# Designing a nanobody against an antibiotic biosynthesis monooxygenase

The target was an antibiotic biosynthesis monooxygenase from Streptosporangiaceae.

Target sequence: MLRVSVSKVRPEQVGRLRAWFAELSGPRRGELLATFVDEGVRHETVLLVPTSDGPLMVYVMEEEDPARSIAAFRDSAHPVDADHRAVLSAAFMGVAEYEVLLDVPAEPPADLSTGPSAEPPAARPSRPPAGGAAPGTP

Starting nanobody, numbered sequentially: QVQLQESGGGLVQAGGSLRLSCAASGTTISLYVMGWYRQAPGKEREFVATITPDGDTSYADSVKGRFTISRDNAKNTVYLQMNSLKPEDTAVYYCAVHLDPRSGYVYWGQGTQVTVSS

This is the structural model for those sequences.
């Protein structure tokens, strides 16, 4: 399953984000790859997209189950994941709105045919409140 | 059914202090990145502070050395200690929980007003 998230990031954190992902693709790549087993991730791509309204960061995750991937990264005791969460928590400013126009897998693997729904995880973005709290006080 | 309830806001003189609290229910905050954000009239919401499950903290440059985020997992509560308050700290302060740590998606509280008079 392919999962996409688009987030606004603090412009002053872009340098730190670039350095972090360079570290993940270089000297800490083996640590990153070890976390993929726990997460059920096959491919992780991260884009930095400059725009006139500020930088966006796009995660593209090829994963077996979004809920598993989210929980495993959140709960991970791996030092690389603790560092990763720290970098992201300092950078995020909210979500960017986007519309999915096409999302068609060529063919699901036969061994995944009984897998979870392709539906995005329950943690999908809600819009920031316009002047206060989230619209659904529980 | 996550609920975040902020408290501790109010009117304070410049140079004063306030401690904001964010009591959470319907979730266990020790598992998540927790944060504080603020919105002044006519401005966009801005980052104030975050704390990770591992205890790492981050602050906006405008509040470093004056504000401290902390967490009491036993009370399921996040705090923002605000010292040396300035009129420019006047805003609605929002508690937030990061439900997906790879996303800027946060679940927001209702907010609490902080007003700093000169």
């Amino acid at each position: 399953m392919l999962r996409v998230s688009v987030s606004k990031v603090r412009p002053e954190q872009v340098g730190r984000l670039r350095a972090w992902f360079a570290e993940l693709s270089g000297p800490r790549r083996g640590e990153l790859l070890a976390t993929f087993v726990d997460e059920g991730v096959r491919h992780e791509t991260v884009l930095l997209v400059p725009t006139s309204d500020g930088p966006l960061m796009v995660y593209v995750m090829e994963e077996e189950d979004p809920a598993r991937s989210i929980a495993a990264f959140r709960d991970s005791a791996h030092p690389v994941d603790a560092d990763h969460r720290a970098v992201l928590s300092a950078a995020f400013m909210g979500v960017a709105e986007y519309e999915v126009l096409l999302d068609v897998p060529a063919e699901p693997p036969a061994d995944l045919s009984t897998g979870p729904s392709a539906e995005p995880p329950a943690a999908r973005p809600s819009r920031p409140p316009a002047g206060g709290a989230a619209p659904g006080t529980p | 059914q996550v609920q975040l309830q902020e408290s501790g806001g109010g009117l304070v003189q410049a140079g004063g202090s306030l401690r904001l609290s964010c009591a959470a229910s319907g979730t266990t905050i020790s598992l998540y990145v927790m944060g504080w954000y603020r919105q002044a009239p006519g401005k966009e919401r801005e980052f104030v502070a975050t704390i990770t499950p591992d205890g790492d903290t981050s602050y906006a440059d405008s509040v470093k050395g004056r504000f401290t985020i902390s967490r009491d997992n036993a009370k399921n509560t996040v705090y923002l200690q605000m010292n040396s308050l300035k009129p420019e700290d006047t805003a609605v302060y929002y508690c937030a929980v990061h439900l997906d740590p790879r996303s800027g998606y946060v679940y927001w509280g209702q907010g609490t007003q902080v007003t700093v008079s000169s």

All structures and outcomes here were computed, not measured.

## 1. D100M

The first design changed D to M at position 100, in the nanobody's CDR3. The aspartate formed a salt bridge with target R3 and rested against target I70. The predicted effect on binding was strongly unfavorable, and the starting sequence stayed.

No reliable pose emerged. Methionine is uncharged, so losing the pairing with R3 was a likely cause.

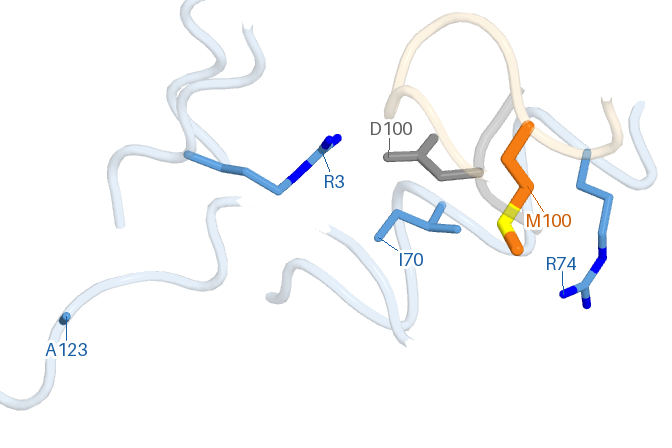
D100M near target R3 and I70, with the old side chain gray, the new one orange and target residues blue. Here and below, any dashes link polar atoms that lie close in one sampled model; the description keeps to bonds found in a majority of the models.

## 2. Y107D

Next came Y to D at position 107 in CDR3, where the tyrosine touched target A134 and hydrogen-bonded to the backbone of target G136. The change helped predicted binding and was carried forward.

The aspartate found no lasting partner, but the nanobody shifted. Its Y37 and H98 met target F92, and its R102 hydrogen-bonded to the backbone of target S69, while a few other CDR3 contacts lapsed. Releasing the target's probably flexible tail may have allowed a better fit on the folded core.

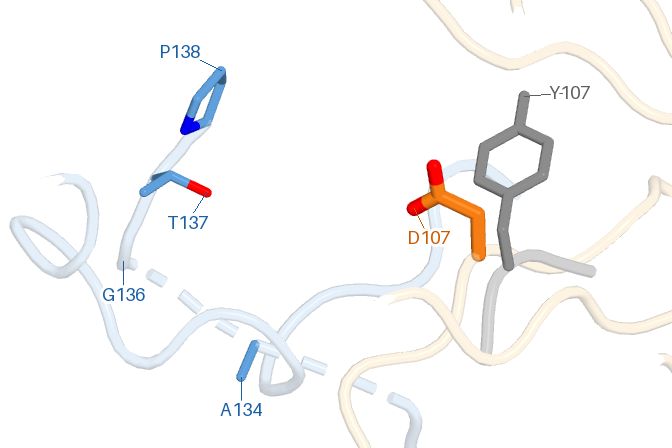
Y107D with target A134, G136 and T137.

## 3. D100R

This design substituted D to R at position 100, reversing the charge paired with target R3 beside I70. The predicted consequence was weakened binding, so Y107D remained the best design so far.

The arginine reached target E39 and E63, but the pose moved, and nanobody V33 and T50 lost contacts with target S89. New salt bridges apparently could not replace the original one.

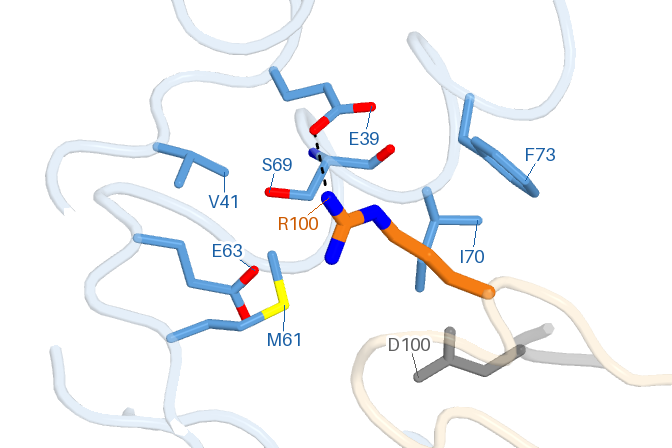
D100R with target E39, E63, S69 and F73.

## 4. P101F

The CDR3 proline lying against target F73 was replaced, P to F at position 101. When this was modeled, the complex was destabilized, and the proline stayed.

The phenylalanine settled against target L88, S89 and F92 instead, and nanobody T50 lost its hold on S89. Proline's compact, rigid ring probably suited the loop better.

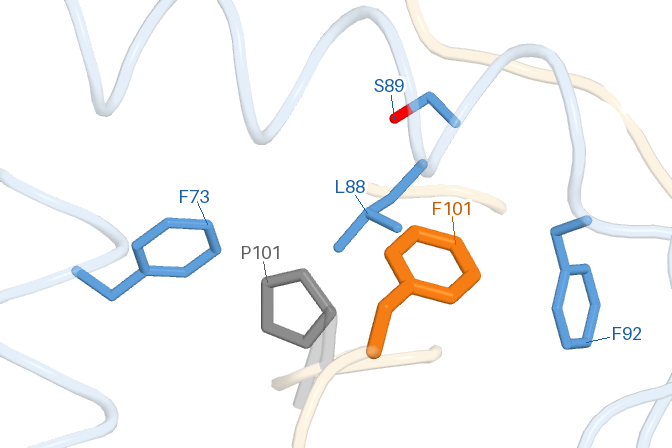
P101F with target F73, L88, S89 and F92.

## 5. S58E

In CDR2, S to E at position 58 replaced a serine that sat against target A90. The bottom line was poorer predicted binding, and the substitution was dropped.

The glutamate formed a salt bridge with target R10, but nanobody Y37, F47 and T50 lost contacts with target F92, R10 and S89, respectively. The longer side chain seems to have pushed the nanobody out of place.

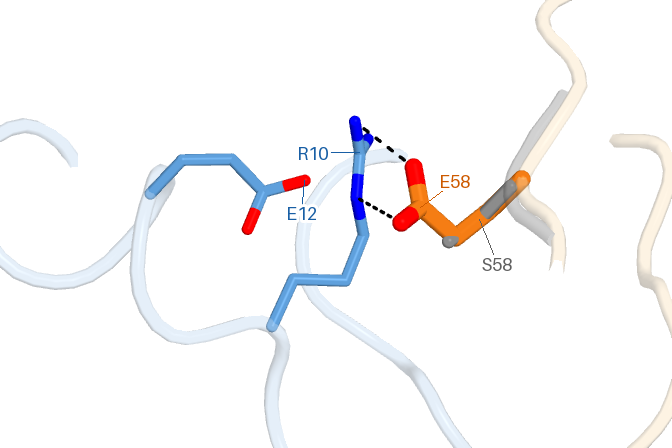
S58E with target R10 and E12, the old binder laid onto the new pose.

## 6. Y32L and R102P

This design combined Y to L at position 32 in CDR1 with R to P at position 102 in CDR3. The tyrosine touched target R74. The arginine, though near the positive target R3, paired with target E39, leaned on Y59, F73 and L88, and hydrogen-bonded to the S69 backbone. The substitutions sharply reduced predicted affinity, and neither was kept.

There was no dependable pose. Proline could hardly reproduce the arginine's reach or charge, but the two effects could not be separated.

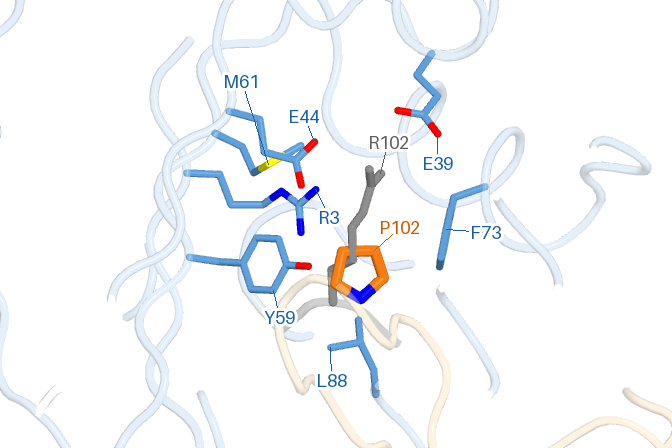
R102P with target E39, Y59, F73 and L88.

## 7. S103Q

S to Q at position 103 altered a CDR3 residue whose backbone hydrogen-bonded to target S7. The computed effect on binding was unfavorable, so the serine remained.

The glutamine hydrogen-bonded to target R3, E63 and S69, yet nanobody D54 lost its salt bridge with target R85. Fitting a longer side chain here probably pulled CDR2 away.

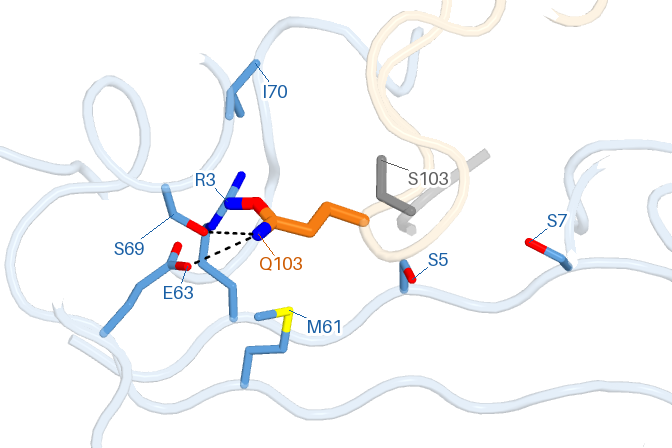
S103Q with target R3, S7, E63 and S69.

## 8. R102S

R to S at position 102 shortened the side chain that reached target E39, Y59, S69, F73 and L88. The change badly hurt predicted binding and was discarded.

The serine touched only target Y59, in a different pose. This single substitution suggested that the arginine was an anchor, its long stem lying among hydrophobic residues and its charged tip meeting E39.

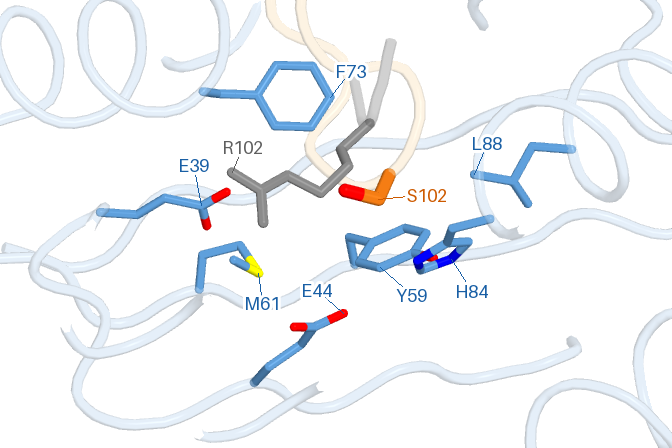
R102S with target E39, Y59, F73 and L88.

## 9. D54Y

D to Y at position 54 replaced a CDR2 aspartate that touched target A82 and formed a salt bridge with target R85. The predicted consequence was much weaker binding, and the aspartate stayed.

The tyrosine merely grazed target S89, and nanobody Y37, F47 and T50 lost contacts as the pose shifted. A bulky neutral ring was probably a poor substitute for a short acid facing R85.

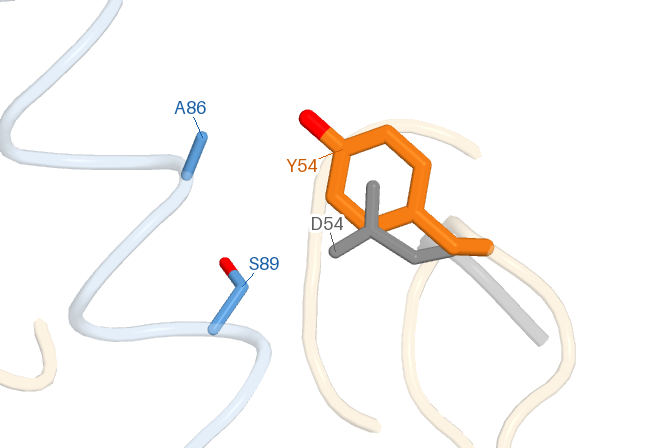
D54Y with target A86 and S89, the old binder laid onto the new pose.

## 10. T50V and L99R

T to V at position 50 in CDR2 came with L to R at position 99 in CDR3. The threonine hydrogen-bonded to the backbone of target S89, while the leucine only brushed target I70. When the pair was modeled, the complex was severely destabilized, and both were set aside.

No convincing pose was found. Valine lacks threonine's hydroxyl, and arginine added charge to a loop near target R3. Either could have been responsible.

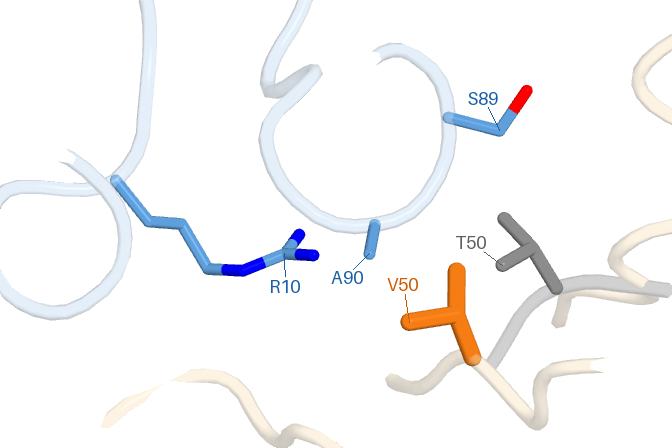
T50V with target R10, S89 and A90.

## 11. S58L

S to L at position 58 put a hydrophobic residue in place of the serine beside target A90. Predicted binding came out poorer, leaving Y107D the best design so far.

The leucine met target K8 and M93 in a different pose. As with glutamate, size looked like the problem.

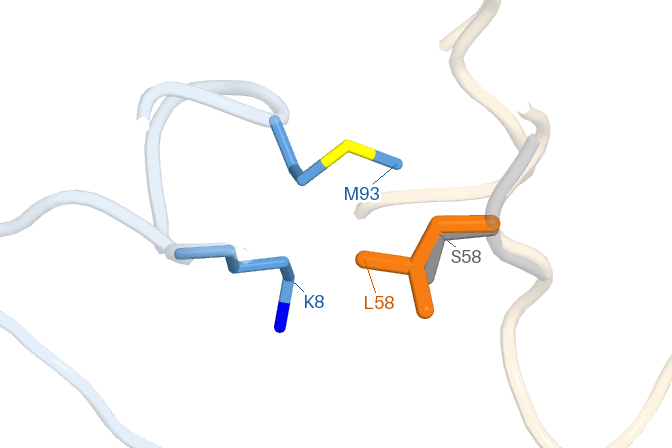
S58L with target K8 and M93, the old binder laid onto the new pose.

## 12. L31R and D56V

This design paired L to R at position 31 in CDR1 with D to V at position 56 in CDR2. The leucine skimmed target R74 and D75, and the aspartate rested on target A86. Together the substitutions reduced predicted affinity and were not carried forward.

The arginine had no stable partner, the valine touched target R10, and nanobody Y37, F47 and T50 again lost contacts. Neither substitution could be blamed individually.

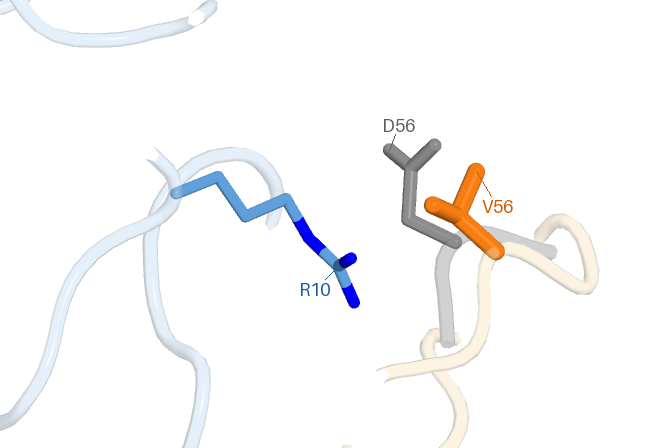
D56V with target R10, the old binder laid onto the new pose.

## 13. D100L and G104P

CDR3 received D to L at position 100 and G to P at position 104. The aspartate contacted target R3 and I70, while the glycine lightly touched target S7, F92 and V95. The predicted effect was very unfavorable, and both were dropped.

The pose could not be established. Losing the negative charge fit the earlier results at position 100, though proline may also have strained the loop.

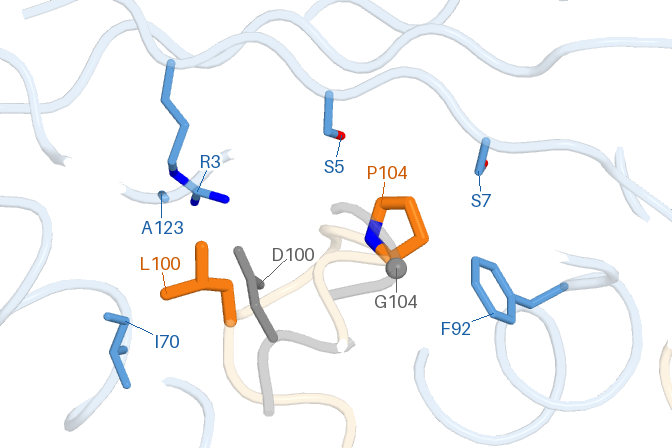
D100L and G104P with target R3, S7, I70 and F92.

## 14. G104A

G to A at position 104 added a methyl group to the glycine that hovered near target S7, F92 and V95. The change helped predicted binding and joined Y107D in the best design so far.

The alanine nestled against target V95. Nanobody P101 gained target L88, and the R102 backbone hydrogen-bonded to target S5, although nanobody S103 lost its bond to target S7. The methyl probably filled a small hydrophobic gap without proline's backbone restrictions.

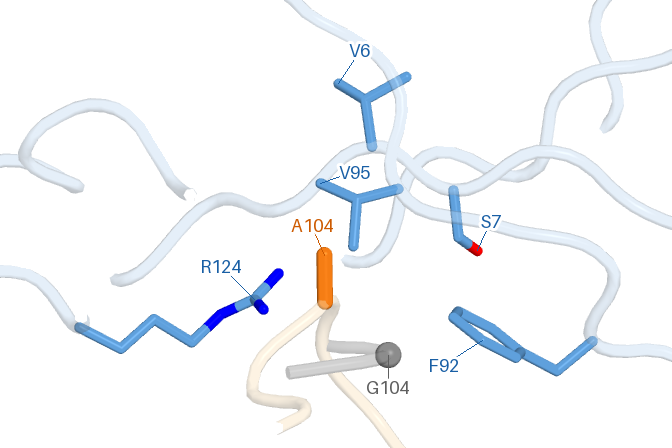
G104A with target S7, F92 and V95.

## 15. L31R and Y105I

L to R at position 31 was combined with Y to I at position 105 in CDR3. The leucine now lay against target R74, and the tyrosine had no consistent target contact. The predicted consequence was strengthened binding, and both were kept.

The arginine touched target R74 and formed a salt bridge with target D75, while the isoleucine just grazed target I70. That salt bridge may have helped, but it was absent when L31R accompanied D56V, and neither substitution was tested alone.

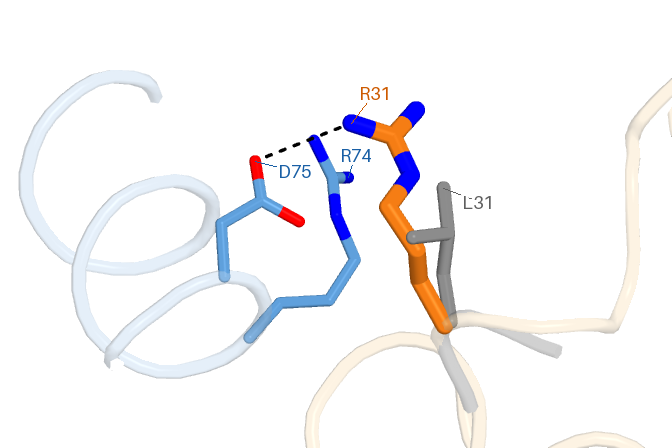
L31R with target R74 and D75.

## What the predictions favor

The best design overall carried L31R, G104A, Y105I and Y107D. It had a confidently modeled interface and far better predicted binding than the start.

Final nanobody: QVQLQESGGGLVQAGGSLRLSCAASGTTISRYVMGWYRQAPGKEREFVATITPDGDTSYADSVKGRFTISRDNAKNTVYLQMNSLKPEDTAVYYCAVHLDPRSAIVDWGQGTQVTVSS

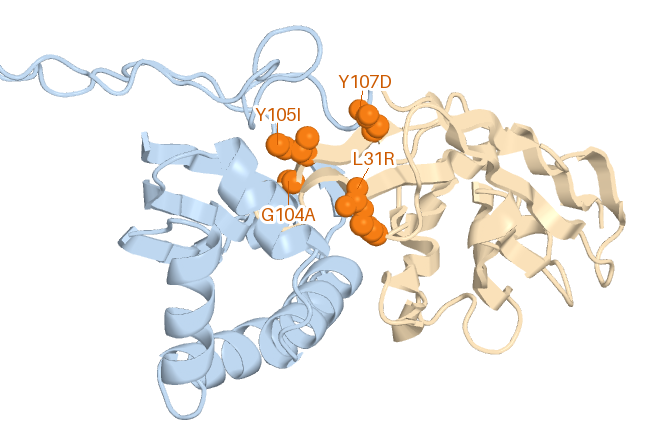
The final complex, with the target pale blue, the nanobody pale orange and the changed side chains as orange spheres.

The predictions favor three charged anchors on the nanobody: D100 facing target R3, D54 facing target R85, and R102 reaching past target Y59, F73 and L88 to E39. Arginine at 31, opposite target D75, is a less certain addition.

Around these, they favor compact nanobody side chains: serine at 58 and 103, proline at 101 and alanine at 104. Target F92 offers a hydrophobic surface, which nanobody Y37, H98, A104, V106 and W108 surrounded in the final model, while V33 and T50 held target S89. At nanobody position 107, aspartate was preferred to a tyrosine touching the target's tail.

The predictions argue against removing the charged anchors or enlarging positions 58, 101 and 103. Even a new salt bridge or hydrogen bond did not improve predicted binding when it came with CDR2 slipping from the target helix bearing R85 and S89.